# Reshaping a helical minibinder against Imm1

We start with a 67-residue minibinder whose four helices settle against Imm1, an immunity protein from Actinopolymorpha. Every structure and binding outcome here is a computed prediction, and none is a laboratory measurement.

The target, possibly one domain of the protein: MADEPERPPDRFVLAYGDGPEMAEVSNVEELDALLDRITGEARADQCPCGVHIRTEAEWDGPRMSLGIGRDFSYLTFMTWHVDGDLDPGKPTEWWCGNDRGEIPAHRGIPVQTAREAAREFVRTGDLPTNVAWADNEASP

The starting binder: SLFEKLMAANPEKREELERIREEAEAARAELRASRVFNERKEDRLLQSVFRLLKRQFGDSYERVARQ

Backbone model:
């Protein structure tokens, strides 16, 4: 009957779209549903979106971002990024609210790779392991 | 918390880390009170703080920020 006390699931806050909009997710199914909706909106509006994901608990906790709304994505985690070659070889623009962000050239990766990293982050709260992280300022 | 992990790994630097955290919290609070706040601006602020921590705490930052 009585189970052990249940810990609340970890919560993650996503910021995206106009405003920007804010949402919480606690599992991969909620994350995927939200990212699908963001993709539809970004494509309908022709407005590629930078999606920022952080743990809810602390402002200086782990955080990542990814691009939604183009045929490719980008990926950051804390001070690290992922190199890639699917972008047009020039910086690309991504929006969050009324603020334009610019991602350097040579960081374009498959959308499904970026989404898998986001799934792992929501599952574990830790650095995703499906990509090679780079930091040109601190690492060779 | 990144700051708590860094202080645990560098107890002799606790005072310096507390000063950096207080400055970051003040800058964050000022940003959140501004008419131009959005999450991307906060992300940029935090990126600059994290880079400062990487420069000053090197190996400790690399270890604790990856979890």
């Amino acid at each position: 009957m009585a189970d052990e006390p249940e810990r609340p699931p970890d919560r993650f806050v996503l910021a995206y779209g106009d405003g920007p909009e804010m949402a919480e997710v606690s599992n991969v199914e909620e994350l995927d549903a939200l990212l699908d909706r963001i993709t539809g909106e970004a494509r309908a509006d022709q407005c590629p979106c930078g999606v920022h994901i952080r743990t809810e608990a602390e402002w200086d906790g782990p955080r990542m971002s990814l691009g939604i709304g183009r045929d490719f994505s980008y990926l950051t985690f804390m001070t690290w990024h992922v190199d890639g070659d699917l972008d047009p070889g020039k910086p690309t623009e991504w929006w969050c609210g009324n603020d334009r962000g610019e991602i350097p050239a040579h960081r374009g990766i498959p959308v499904q790779t970026a989404r898998e990293a986001a799934r792992e982050f929501v599952r574990t709260g830790d650095l995703p392991t499906n990509v090679a992280w780079a930091d040109n300022e601190a690492s060779p | 918390s990144l700051f708590e992990k860094l202080m645990a790994a560098n107890p002799e630097k606790r005072e310096e880390l507390e000063r950096i955290r207080e400055e970051a919290e003040a800058a964050r609070a000022e940003l959140r009170a501004s008419r131009v706040f959005n999450e991307r601006k906060e992300d940029r602020l935090l990126q600059s703080v994290f880079r400062l921590l990487k420069r000053q705490f090197g190996d400790s930052y690399e270890r604790v920020a990856r979890q």

Binder helices 1 and 2 gather around the target loop carrying Trp59 and Asp60. Helix 3 runs past target Asp99, Arg63 and Met78, while helix 4 rests on target Trp80. Each variant is built from, and compared with, the best design so far, which we call the template.

## R28Y, K54F, E62A and A65S

Together, R28Y, K54F, E62A and A65S score far below the template. They remove a salt bridge to target Asp135 and alter side chains lying against target Trp59 and Trp80. The variant cannot be placed reliably, so its contacts offer no explanation.

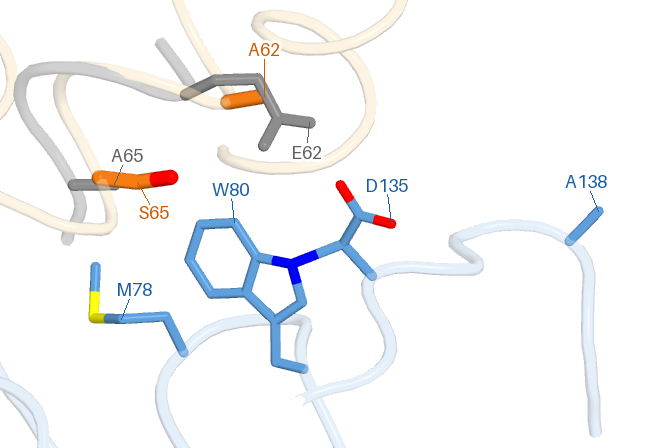
A65S and E62A near target Met78, Trp80 and Asp135, with old side chains gray, new ones orange and target residues blue. Dashes in these pictures mark polar contacts in a single prediction; the text goes by what most predictions agree on, which may be fewer bonds.

## Y61G and R66M

With Y61G and R66M, the binder is predicted to bind far more weakly. Its Tyr61 hydrogen-bonds to target Thr79 and leans on Trp80; glycine holds neither. Binder residue 66 trades target Trp80 and Leu127 for Pro62 and Phe77, and the pose moves, suggesting that helix 4 has lost an anchor.

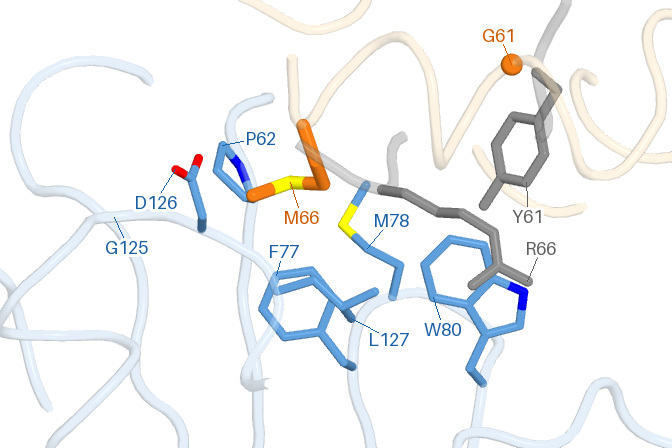
R66M and Y61G near target Pro62, Phe77, Trp80 and Leu127.

## K54R and Q67K

The pair K54R and Q67K scores about level with the template, which we keep. Arginine preserves the salt bridge to target Asp135 and adds one to Glu137, while the binder's last residue only grazes the target either way. An extra ion pair may be worth little when water competes for it.

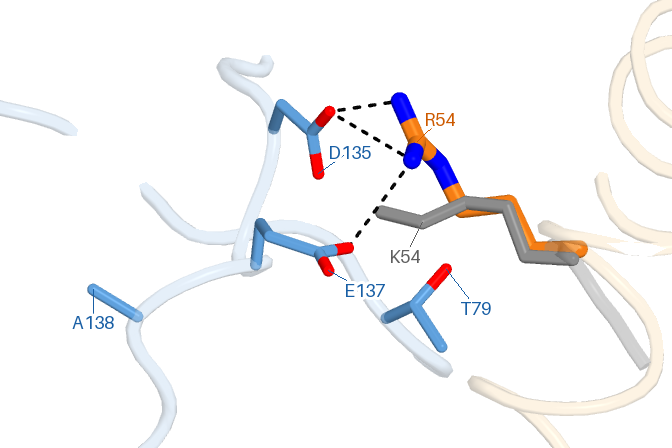
K54R beside target Asp135 and Glu137.

## F50L and Y61L

F50L and Y61L come out behind in the prediction. Binder Phe50 lies against target Asp60, Arg63 and Met78, whereas leucine reaches Met78 and Thr79. Binder Leu61 finds no lasting partner, and the pose shifts. Leucine may be too small to replace these rings.

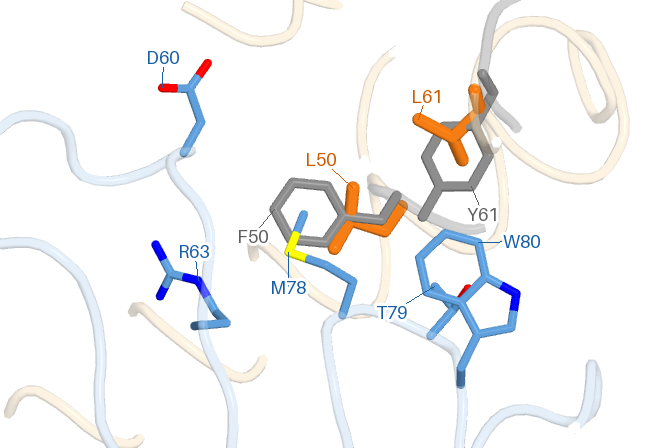
F50L and Y61L near target Arg63, Met78, Thr79 and Trp80.

## E25K and L46M

E25K and L46M are predicted to stabilize the complex, and both enter the template. Binder Lys25 stays against target Trp59, where a positive charge plausibly suits the flanking Glu58 and Asp60. The longer, flexible Met46 keeps leucine's contacts with target Trp59 and Arg63 and adds Asp60. Binder Glu42 also gains a salt bridge to target Arg63. Either substitution could be responsible.

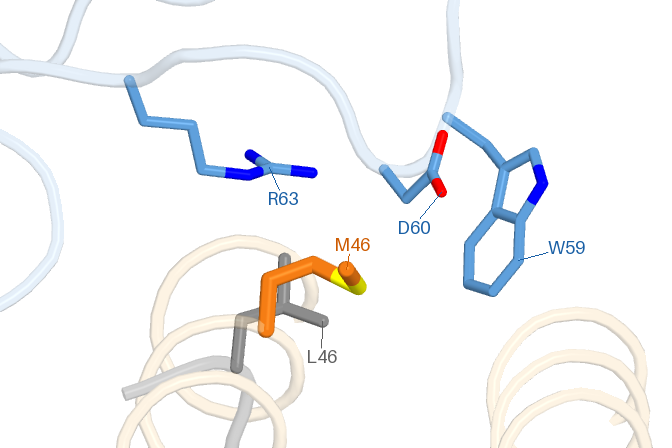
L46M beside target Trp59, Asp60 and Arg63.

## K41R and R44E

K41R with R44E leaves the prediction essentially unchanged, and the template stands. The salt bridge to target Asp99 passes from binder position 44 to 41, so loss and gain probably cancel.

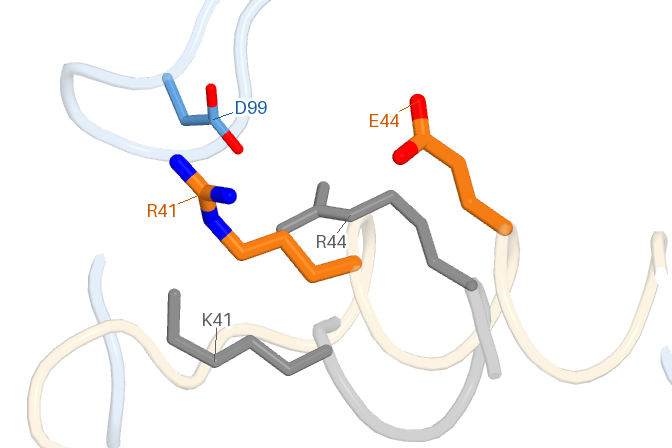
R44E and K41R near target Asp99.

## R28Q and A65M

The variant carrying R28Q and A65M falls far behind in the prediction. Binder Gln28 still touches target Trp59, and Met65 reaches target Met78 as well as Trp80. But binder Tyr61 loses its packing, and Asp43 its bridge to target Arg63. The bulkier methionine may crowd the tyrosine, one helical turn away.

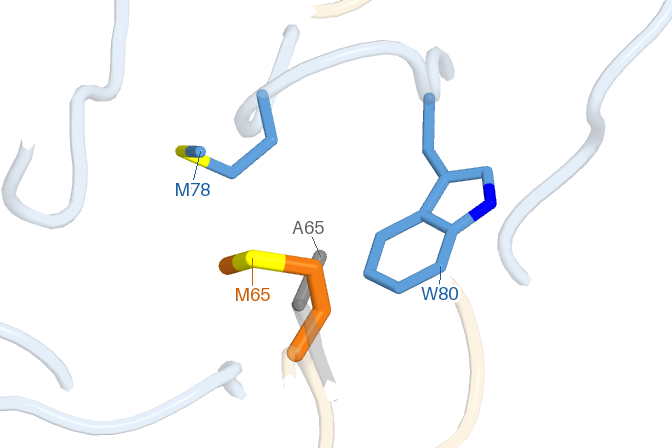
A65M beside target Met78 and Trp80.

## S1K and E42R

S1K and E42R are predicted to destabilize the complex greatly. Binder Lys1 gains a salt bridge to target Glu58. At binder position 42, however, the bridge to target Arg63 gives way to a positive charge near target Arg54. That repulsion is a likely cost.

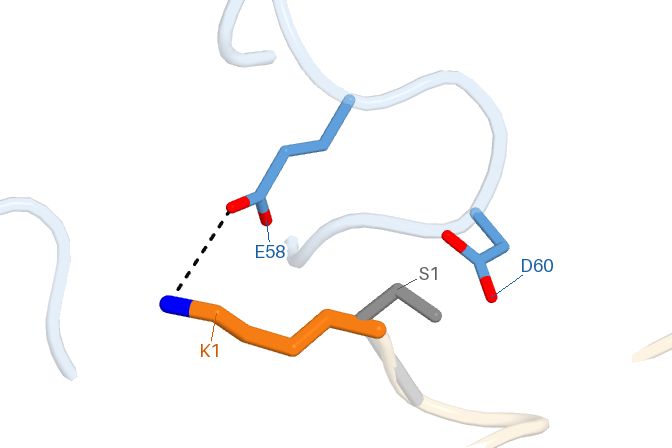
S1K beside target Glu58 and Asp60.

## R28G and Y61W

Combining R28G with Y61W scores far below the template. Glycine gives up target Trp59 and may loosen helix 2. Tryptophan meets target Met78 instead of holding Thr79 and Trp80, hinting that an aromatic ring alone is not enough here.

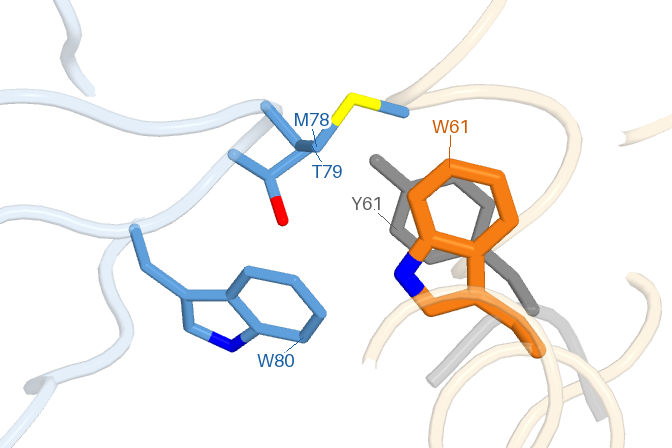
Y61W near target Met78, Thr79 and Trp80.

## F3K, D43Q, Y61H and E62N

A binder with F3K, D43Q, Y61H and E62N is predicted to bind much more weakly. The original side chains engage target Trp59, Arg63, Thr79 and Trp80, so several patches are disturbed at once. No dependable pose emerges to show which matters most.

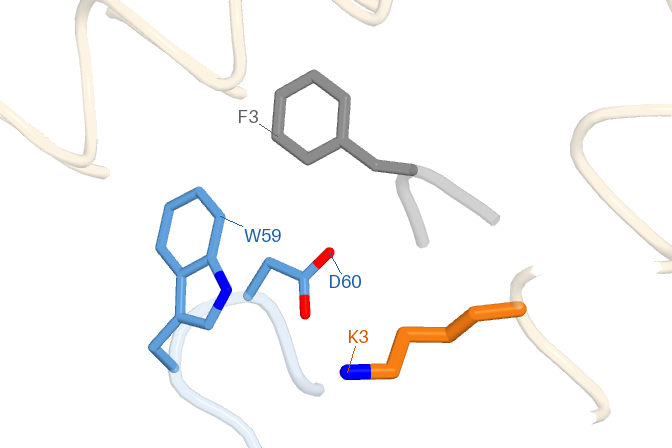
F3K near target Trp59 and Asp60, with the variant overlaid on the template's pose.

## S1N and Q67N

S1N and Q67N roughly tie with the template and are not retained. Binder residue 1 exchanges a hydrogen bond to target Asp60 for contact with Glu58, and residue 67 still only brushes target Asp126. Both chain ends seem tolerant.

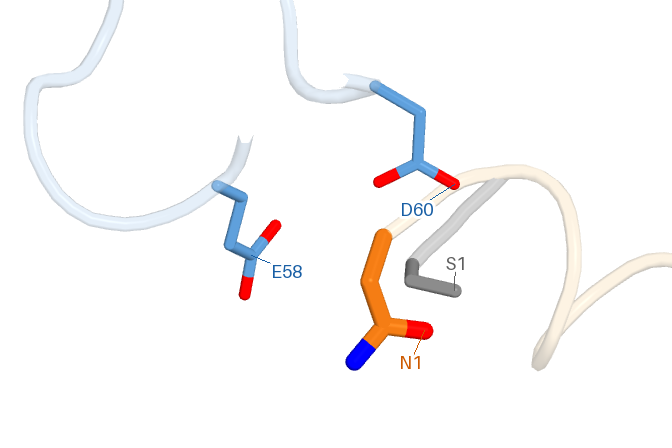
S1N beside target Glu58 and Asp60.

## F3V and N38T

F3V and N38T come out ahead in the prediction and are carried forward. The smaller valine keeps the packing against target Trp59 and the backbone hydrogen bond to Asp60. Where binder Asn38 has no stable partner, threonine touches target Asp99 and hydrogen-bonds to it. This may secure the loop before helix 3, though neither substitution is tested alone.

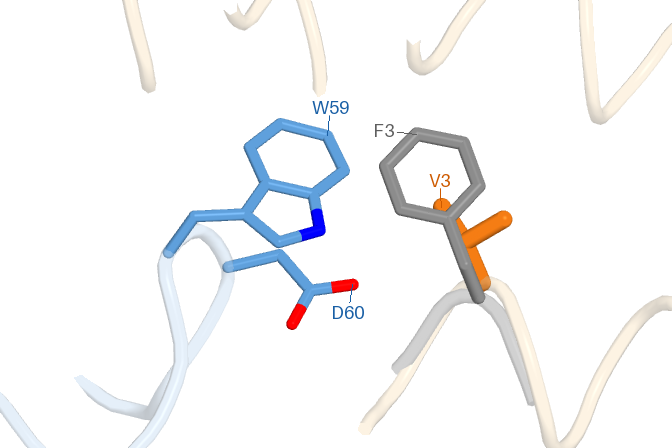
F3V beside target Trp59 and Asp60.

## M46F and Y61T

M46F plus Y61T is predicted to destabilize the complex severely. Binder Phe46 adds target Met78 to its contacts, but Thr61 lets go of target Thr79 and Trp80. Binder Val3 and Arg21 also leave target Trp59. Extra bulk in the middle apparently cannot offset losses on both sides.

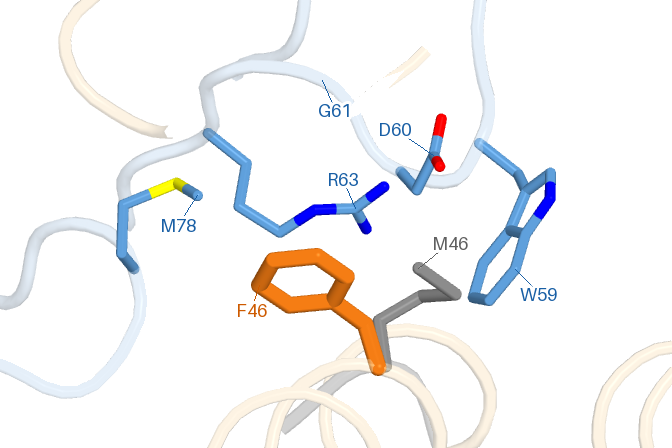
M46F near target Trp59, Asp60, Arg63 and Met78.

## V3Y and R28V

With V3Y and R28V, the design scores far below the template. Binder Val28 still meets target Trp59, but Tyr3 loses that contact and scarcely reaches Asp60. Binder Ser1 and Leu2 lose their hydrogen bonds to that aspartate too, so tyrosine may be dislodging the N-terminus.

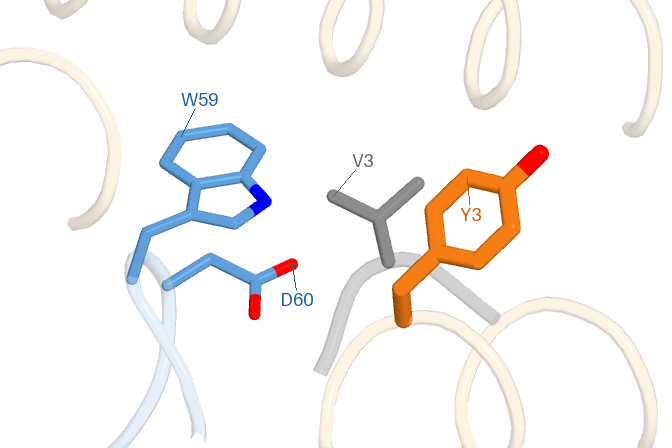
V3Y beside target Trp59 and Asp60.

## L2K, K25Y, R51Y and K54N

The prediction puts L2K, K25Y, R51Y and K54N far behind. In the template, these positions respectively hydrogen-bond through the backbone to target Asp60, rest on Trp59, skim Thr79 and pair with Asp135. The variant's placement is too uncertain to reveal a cause.

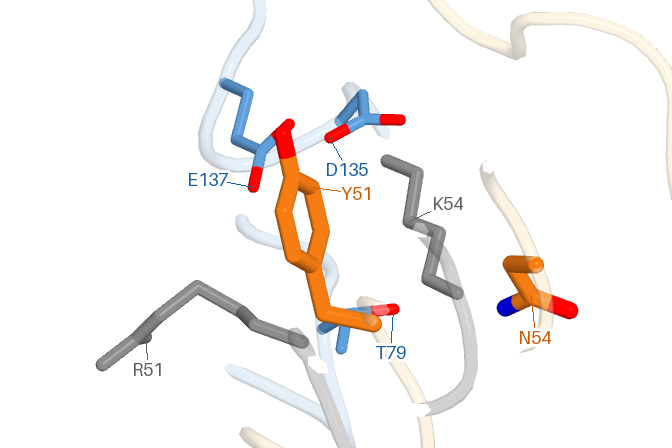
R51Y and K54N near target Thr79, Asp135 and Glu137, with the variant overlaid on the template's pose.

## R40H, E42L, D43H and R44E

The variant with R40H, E42L, D43H and R44E is predicted to bind more tightly and becomes the template. Binder His40 gives up a salt bridge to target Asp99 but stays against it and hydrogen-bonds to target His52. Binder His43 trades a bridge to target Arg63 for packing against it and a hydrogen bond to target Ser65.

Binder Leu42 forfeits bridges to target Arg54 and Arg63, and position 44 remains unengaged. Meanwhile, binder Thr38 and Glu39 settle onto the target loop at Gly19 and Pro20. Close fit and hydrogen bonding appear to outweigh the lost ion pairs, though we can credit only the group.

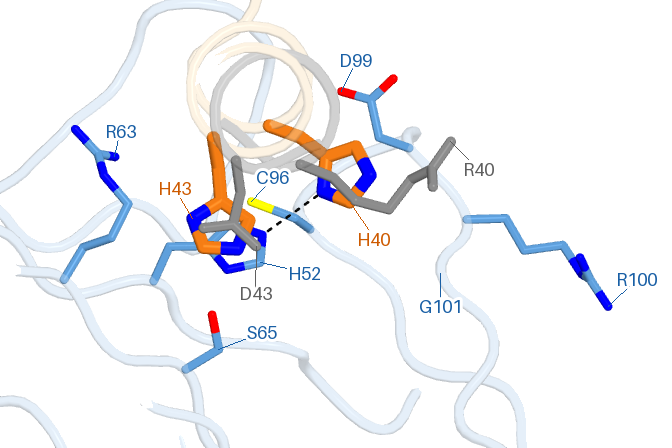
R40H and D43H near target His52, Arg63, Ser65 and Asp99.

## F3V, E25K, N38T, R40H, E42L, D43H, R44E and L46M together

These substitutions make up the best design overall, which scores far above the start and has a confidently predicted interface.

Its sequence: SLVEKLMAANPEKREELERIREEAKAARAELRASRVFTEHKLHELMQSVFRLLKRQFGDSYERVARQ

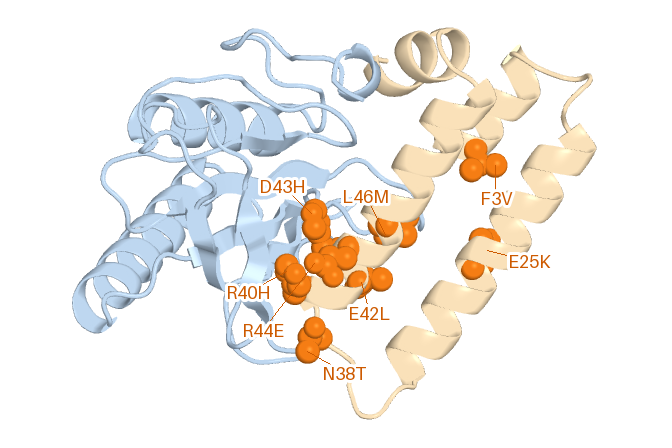
The whole final complex, with the target pale blue, the binder pale orange and side chains that differ from the start as orange spheres.

So what does Imm1 want from a binder? Around target Trp59 and Asp60, the predictions favor a hydrogen-bonded N-terminus, a nonpolar residue such as valine at binder position 3, and Lys25 together with Met46. Toward target His52, Ser65 and Asp99, they favor compact hydrogen-bonding side chains: binder Thr38, His40 and His43. Along target Met78 to Trp80, they favor binder Phe50, Tyr61 and a small Ala65, with a positive charge at position 54 facing target Asp135.

The predictions caution against replacing binder Tyr61 or Arg28, although those substitutions always come with others, and Arg28 no longer touches target Trp59 in the final design. With the same caveat about accompanying changes, they discourage tyrosine or lysine at binder position 3, bulk at 65, and a positive charge at 42 beside the target's arginines.